How does a protein take hold of a surface that mixes greasy side chains, charged ones and glycines with no side chain at all? That is the problem posed by this site on an (S)-ureidoglycine aminohydrolase cupin domain-containing protein from Archangiaceae. The binder is a nanobody, and each trial makes script-chosen substitutions in the current lead, the best design so far. All structures and binding outcomes here are computed, and none is measured.

The target: MTSSNAVRARRMNVCSPGTSQDLSQLVSLGRPENLGGKTLGGRPEIFTRVDFRAGPMTAGLFVATQGRVEVTFPFTEHATILEGEVTLTDETGQTHTYRPGDSYFIQQGQVVIWEVHGERVIKSFFNIAEGFTG

The starting nanobody: EVQLVESGGGTVQPGGSLRLSCEVSGTIFNIYYMGWDRQAPGKQRELVATIYAGGGTEYADSVKGRFAISRDKDKNTVYLEMNNLKPEDTAVYYCDVFVKTRSRPTGVYSWGQGTQVTVSS

Co-folded model of the target and the binder:
Amino acid sequence: MTSSNAVRARRMNVCSPGTSQDLSQLVSLGRPENLGGKTLGGRPEIFTRVDFRAGPMTAGLFVATQGRVEVTFPFTEHATILEGEVTLTDETGQTHTYRPGDSYFIQQGQVVIWEVHGERVIKSFFNIAEGFTG
Amino acid sequence: EVQLVESGGGTVQPGGSLRLSCEVSGTIFNIYYMGWDRQAPGKQRELVATIYAGGGTEYADSVKGRFAISRDKDKNTVYLEMNNLKPEDTAVYYCDVFVKTRSRPTGVYSWGQGTQVTVSS
Repeated sequence: MTSSNAVRARRMNVCSPGTSQDLSQLVSLGRPENLGGKTLGGRPEIFTRVDFRAGPMTAGLFVATQGRVEVTFPFTEHATILEGEVTLTDETGQTHTYRPGDSYFIQQGQVVIWEVHGERVIKSFFNIAEGFTG
Repeated sequence: EVQLVESGGGTVQPGGSLRLSCEVSGTIFNIYYMGWDRQAPGKQRELVATIYAGGGTEYADSVKGRFAISRDKDKNTVYLEMNNLKPEDTAVYYCDVFVKTRSRPTGVYSWGQGTQVTVSS
């Protein structure tokens, strides 16, 4: 007998164990300017794999190739570097270089110089943007 | 500001098709992405499809091969072609956008009122 009830199981949104650097589903975002970035040097390209989106919340992977980009962050973001090396410089001149295992937190509206060293950087991120019904 | 108007919902039989449209208006300088999500009664809101400024698309696993997202660059309109519809696709479908506007120059996520899709025999 199957009956409706108030209790239901909720499935986790899947980033299955062992798939955090599975790049087979990457989607090109093209040039940084498509997300409001301003390329200062190199010819960087950006990619994403969105694992979860619910309203203004997004989680997934982001890949950027070598280059230097000024970014006014369009969302508040926590991210952890999985591969590669990136140097971030904020509006005050505070500068840090992030390597695999390092994390950052940047609030929506903060301006950051994002400089990718080597061939590319891969990050795991969660972000949230200010949202309104329209 | 930003206004989103969804249309094209309705009731269809299993295996049927629908085409949703969402017209986005307002003082928009840049569109980072447009997309659709859905919410069935008693369930979490879930992503259906996204189209990015660069033309890339993404789909939920449950709709891959059946749904197609597209946009009209001249009208700021996003479409969702839904084929081979199943009862599990029954939900309110919401158009959403992530955009740069005059009043929100860093970016803002916005969504519409939704359009009902019902798949029943």

Residues are numbered sequentially along each chain, not by an antibody scheme.

Would changing tyrosine 52 to phenylalanine and arginine 104 to alanine hurt the nanobody's grip? Tyr52, in CDR2, rests against the target's Val27, Leu29 and Thr48 and hydrogen-bonds to its Arg53. Arg104, in CDR3, forms a salt bridge with target Glu130 and touches Phe132. Yes, predicted binding is far weaker, with no reliable pose. Both substitutions remove a polar interaction, so either could be responsible.

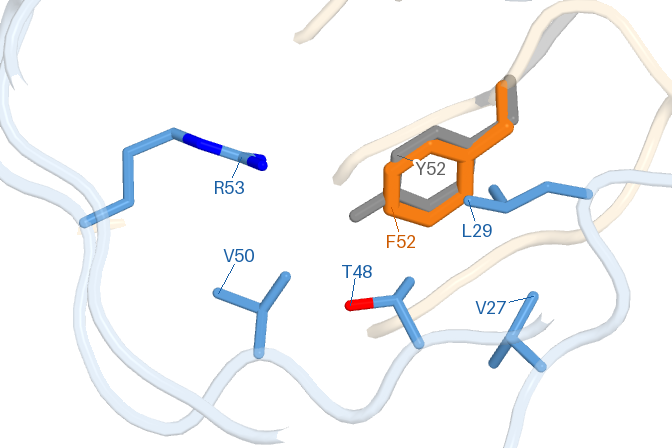
Tyrosine 52 to phenylalanine, overlaid on the earlier pose, with the old side chain gray, the new one orange, and target Val27, Leu29, Thr48, Val50 and Arg53 blue. Here and below, any dashes link polar atoms that lie close in one sampled model; the description keeps to bonds found in a majority of the models.

Does changing threonine 106 to glutamine, where CDR3 lies against the target's Gly109, reduce affinity? Yes, computed affinity seems to fall sharply, and the binder's placement becomes uncertain. A longer side chain may not fit so near the target's backbone.

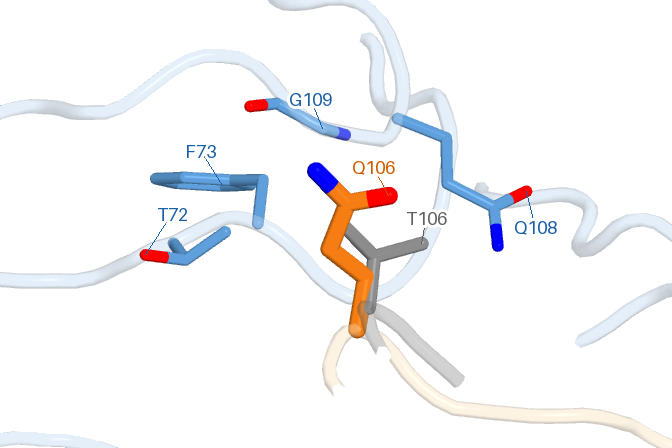
Threonine 106 to glutamine, overlaid on the earlier pose beside target Thr72, Phe73, Gln108 and Gly109.

Would changing glycine 56 to asparagine and tyrosine 109 to leucine let a variant outcompete the current lead? Gly56, in CDR2, grazes target Val27 and Ser28. Tyr109, in CDR3, covers target Gly55 and Pro56 and pairs its backbone with those of Glu130 and Phe132. No, the variant is predicted to lose. It has no dependable pose, and this trial cannot separate the two substitutions.

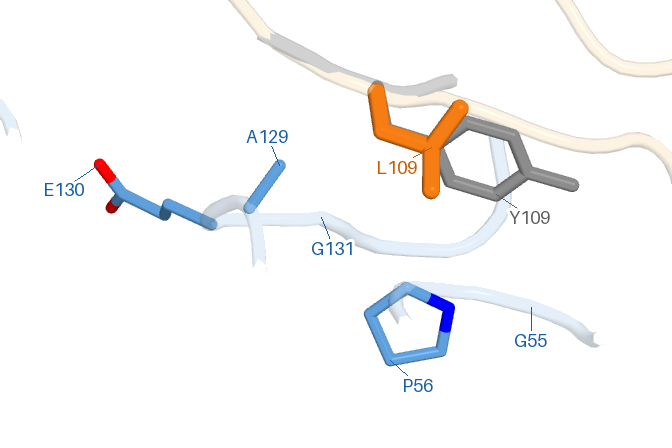
Tyrosine 109 to leucine, near target Gly55, Pro56 and Glu130.

Would the grip suffer on changing tyrosine 32 to leucine and tyrosine 109 to histidine? Tyr32, in CDR1, touches target Leu35 and Pro74, while Tyr109 lies over target Gly55 and Pro56. Yes, modelled binding weakens greatly, leaving no trustworthy contacts. Shrinking either ring may sacrifice useful buried surface.

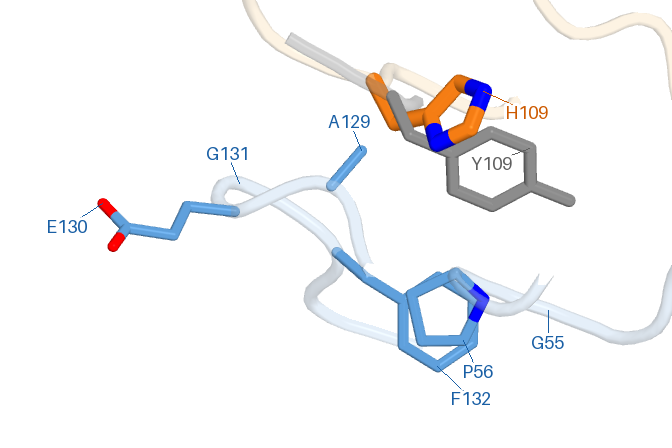
Tyrosine 109 to histidine, near target Gly55, Pro56, Glu130 and Phe132.

Does affinity drop on changing threonine 106 to aspartate, again at the contact with target Gly109? Yes, it is predicted to drop steeply, and no clear pose emerges. Since a long neutral residue and a short charged one both fare badly, threonine's compact, branched shape or its hydroxyl probably matters.

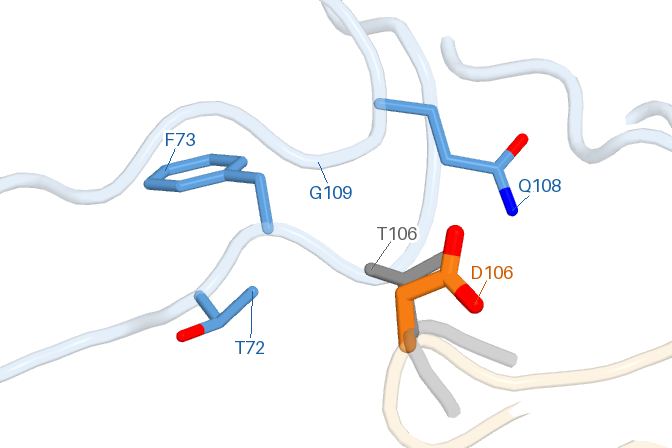
Threonine 106 to aspartate, overlaid on the earlier pose beside target Thr72, Phe73, Gln108 and Gly109.

Would changing valine 108 to serine, where CDR3 leans on target Phe132, beat the current lead? No, it is expected to lose by a wide margin. The pose is unresolved, but a small polar side chain is plausibly a poor partner for a phenyl ring.

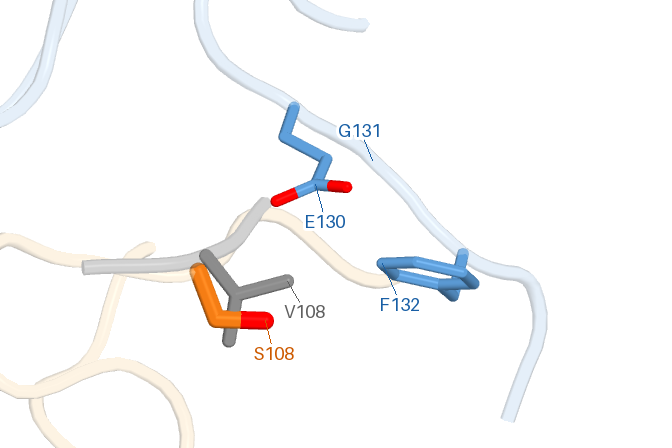
Valine 108 to serine, overlaid on the earlier pose beside target Glu130, Gly131 and Phe132.

Would changing tyrosine 33 to aspartate and tyrosine 109 to histidine loosen the binder's hold? Tyr33, in CDR1, lies against target Arg53, and Tyr109 against target Gly55 and Pro56. Yes, the predicted hold is much weaker, with no settled pose. An acid near an arginine sounds attractive, but it gives up a ring's broad surface. Both His109 variants do poorly, though neither isolates that substitution.

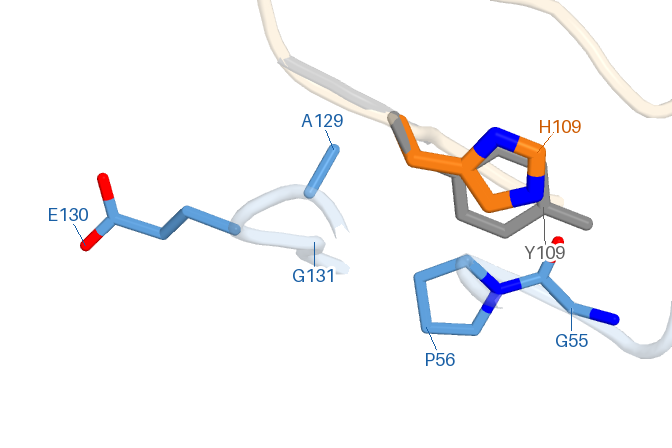
Tyrosine 109 to histidine, overlaid on the earlier pose beside target Gly55, Pro56 and Glu130.

Does changing threonine 50 to histidine and glycine 107 to serine reduce affinity? Thr50, in CDR2, hydrogen-bonds to target Arg53, and the backbone of Gly107, in CDR3, bonds to target Gln108. No, computed affinity seems to increase, and this variant replaces the starting design as the current lead.

Both bonds survive, while His50 adds packing against Arg53 and Ser107 against target Pro74. Nearby contacts shift too: binder Glu58 gains a salt bridge to Arg53, and binder Tyr32 trades target Pro74 for Gly36. Filling space while keeping hydrogen bonds may explain the gain, but neither substitution can claim it alone.

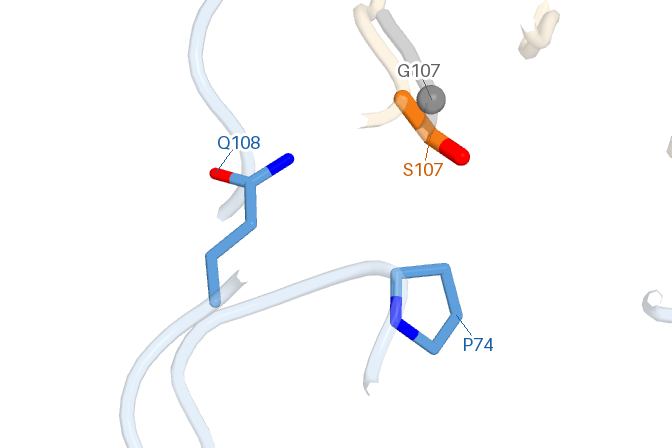
Glycine 107 to serine, beside target Pro74 and Gln108.

Would changing threonine 57 to serine, at a CDR2 position that only brushes target Val27, outcompete the current lead? Plausibly not, as the two look evenly matched in the prediction. Serine makes the same faint contact, suggesting that the lost methyl does little. Thr57 stays.

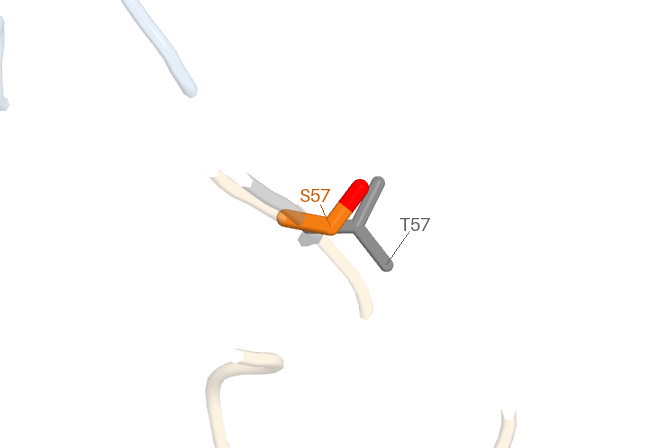
Threonine 57 to serine, with no target residue close enough to draw.

Would changing glycine 54 to asparagine, where CDR2 just skims target Asn34, hurt the grip? No, predicted binding improves greatly, and Asn54 joins the current lead. It hydrogen-bonds to the backbone of target Ser28 and nestles against Leu29. The short amide seems to turn a nearly idle position into an anchor, even as binder Glu58 loses its salt bridge.

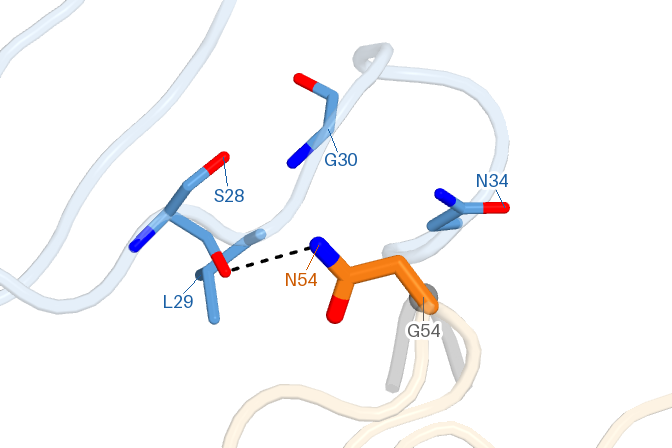
Glycine 54 to asparagine, among target Ser28, Leu29, Gly30 and Asn34.

Does changing tyrosine 33 to phenylalanine, at the ring flanking target Arg53, cost affinity? Yes, modelled affinity seems to decrease, so Tyr33 stays. Phenylalanine still lies against Arg53, and the Glu58 salt bridge returns, so the contacts do not explain the loss.

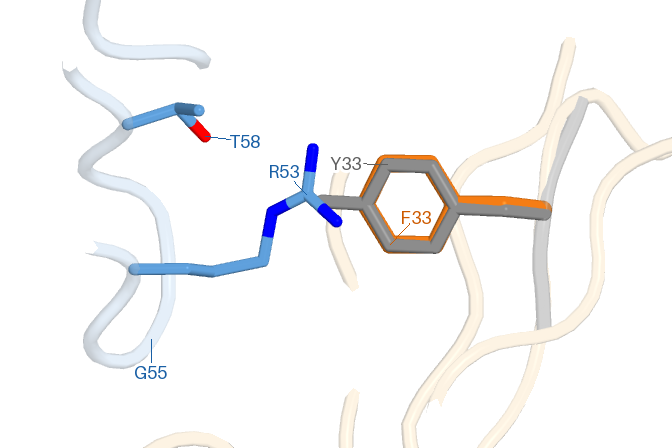
Tyrosine 33 to phenylalanine, near target Arg53, Gly55 and Thr58.

Would changing serine 107 to alanine and tyrosine 109 to methionine make a stronger competitor? Ser107 touches target Pro74 and bonds to Gln108, while Tyr109 covers target Gly55 and Pro56 and pairs with the backbone of Glu130 and Phe132. No, the variant is predicted to lose heavily and is dropped. Ala107 hardly reaches its old partners, and Met109 settles against target Ala129 without the backbone bonds. The loss of main-chain bonds at both positions suggests that CDR3 has shifted.

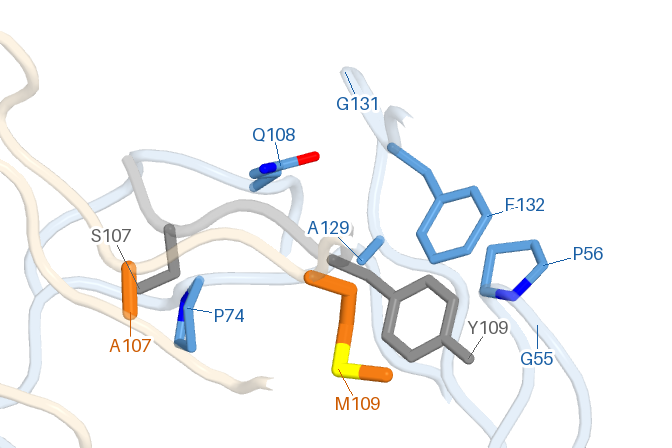
Tyrosine 109 to methionine and serine 107 to alanine, near target Gly55, Pro56, Pro74, Gln108 and Ala129.

Would changing serine 110 to glycine weaken the hold, where CDR3 hydrogen-bonds to the backbone of target Phe132 and Gly134? Yes, binding is expected to weaken, and Ser110 stays. Glycine only grazes Phe132, and binder Leu4 and Arg104 lose packing on the same stretch. The missing hydroxyl or a floppier backbone could be the cause.

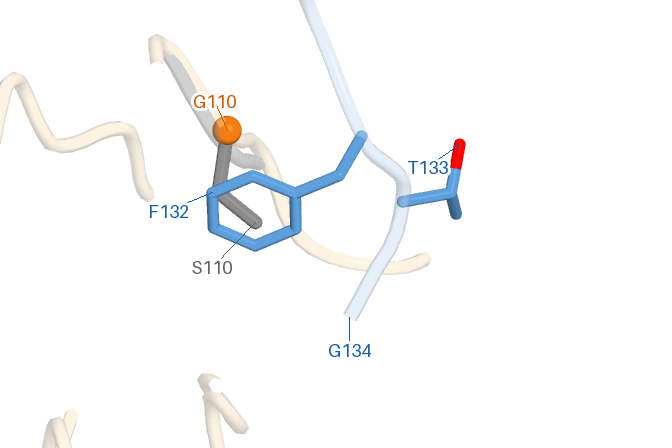
Serine 110 to glycine, beside target Phe132, Thr133 and Gly134.

Does changing glycine 56 to arginine, at the faint contact with target Val27 and Ser28, lower affinity? Yes, predicted affinity plunges, and Gly56 stays. There is no reliable pose to inspect, but arginine's bulk or charge may be unwelcome beside this strand.

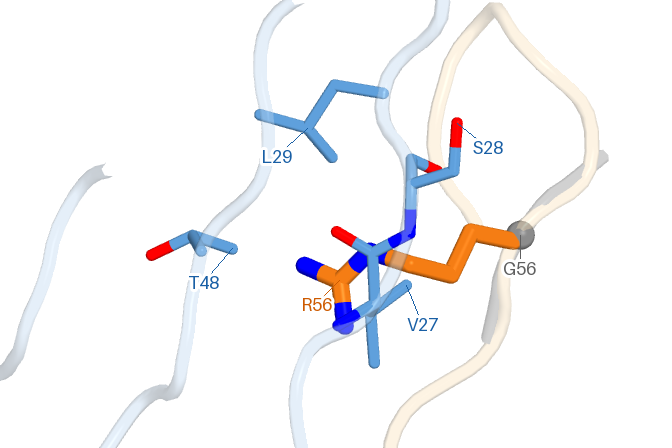
Glycine 56 to arginine, overlaid on the earlier pose beside target Val27, Ser28, Leu29 and Thr48.

Would changing glycine 56 to asparagine and valine 99 to alanine outcompete the current lead? Gly56 scarcely meets target Val27 and Ser28, and Val99, in CDR3, has no consistent target contact. Yes, the prediction says it plausibly would, and both substitutions are kept.

Asn56 joins Asn54 in bonding to the backbone of target Ser28, while Ala99 still makes no lasting contact. The new bond is a likely contributor, though an indirect effect of Ala99 is possible. Asn56's earlier loss may reflect its partner Leu109 or the different background. Binder Ser110 loses its hydrogen bonds here, which suggests that they are not essential.

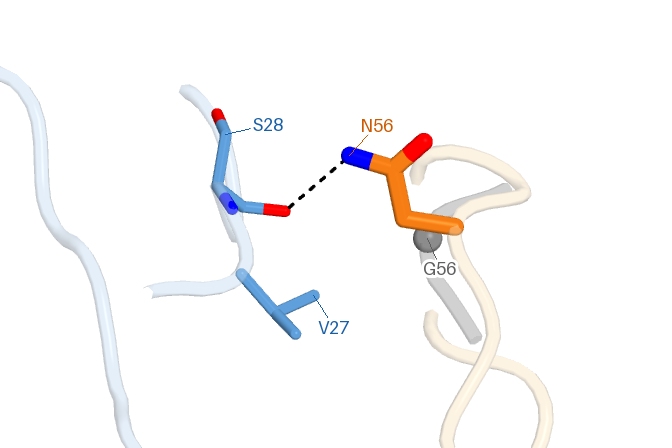
Glycine 56 to asparagine, beside target Val27 and Ser28.

This last variant is the best overall. It carries His50, Asn54, Asn56, Ala99 and Ser107, and is predicted to bind far better than the start, with a confidently modelled interface.

Its sequence: EVQLVESGGGTVQPGGSLRLSCEVSGTIFNIYYMGWDRQAPGKQRELVAHIYANGNTEYADSVKGRFAISRDKDKNTVYLEMNNLKPEDTAVYYCDVFAKTRSRPTSVYSWGQGTQVTVSS

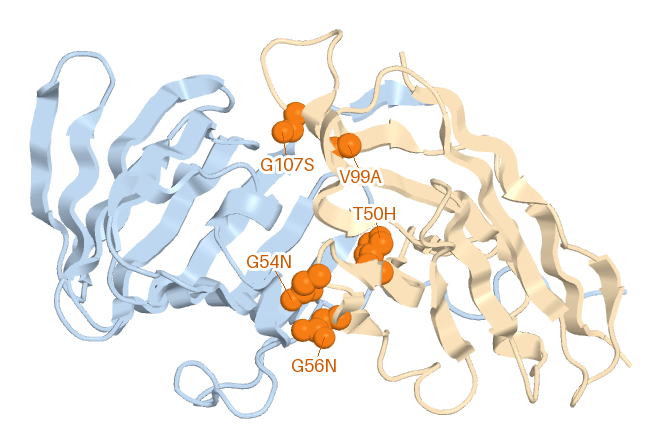
The final complex, with the target pale blue, the binder pale orange and the substituted side chains as orange spheres.

The predictions favor a binder that combines bonds to the target's backbone with close packing. In CDR2, that means a short amide at 54, and probably at 56, to meet target Ser28. Target Arg53 is best served by polar rings: the binder's Tyr33 and, on less direct evidence, His50 and Tyr52. A salt bridge to that arginine does not track with better predicted binding.

In CDR3, the predictions favor threonine at 106, hydrophobic valine at 108 against target Phe132, and serine over glycine at 110. Ser107 and a Tyr109 ring over target Gly55 and Pro56 also look worth keeping, though both positions are only varied in pairs. Binder Phe98, Arg104 and framework Trp111 supply further contacts whose individual worth is untested. The things to avoid are arginine at 56, glutamine or aspartate at 106, a small polar residue at 108, and changes that unseat CDR3's backbone pairing with the target.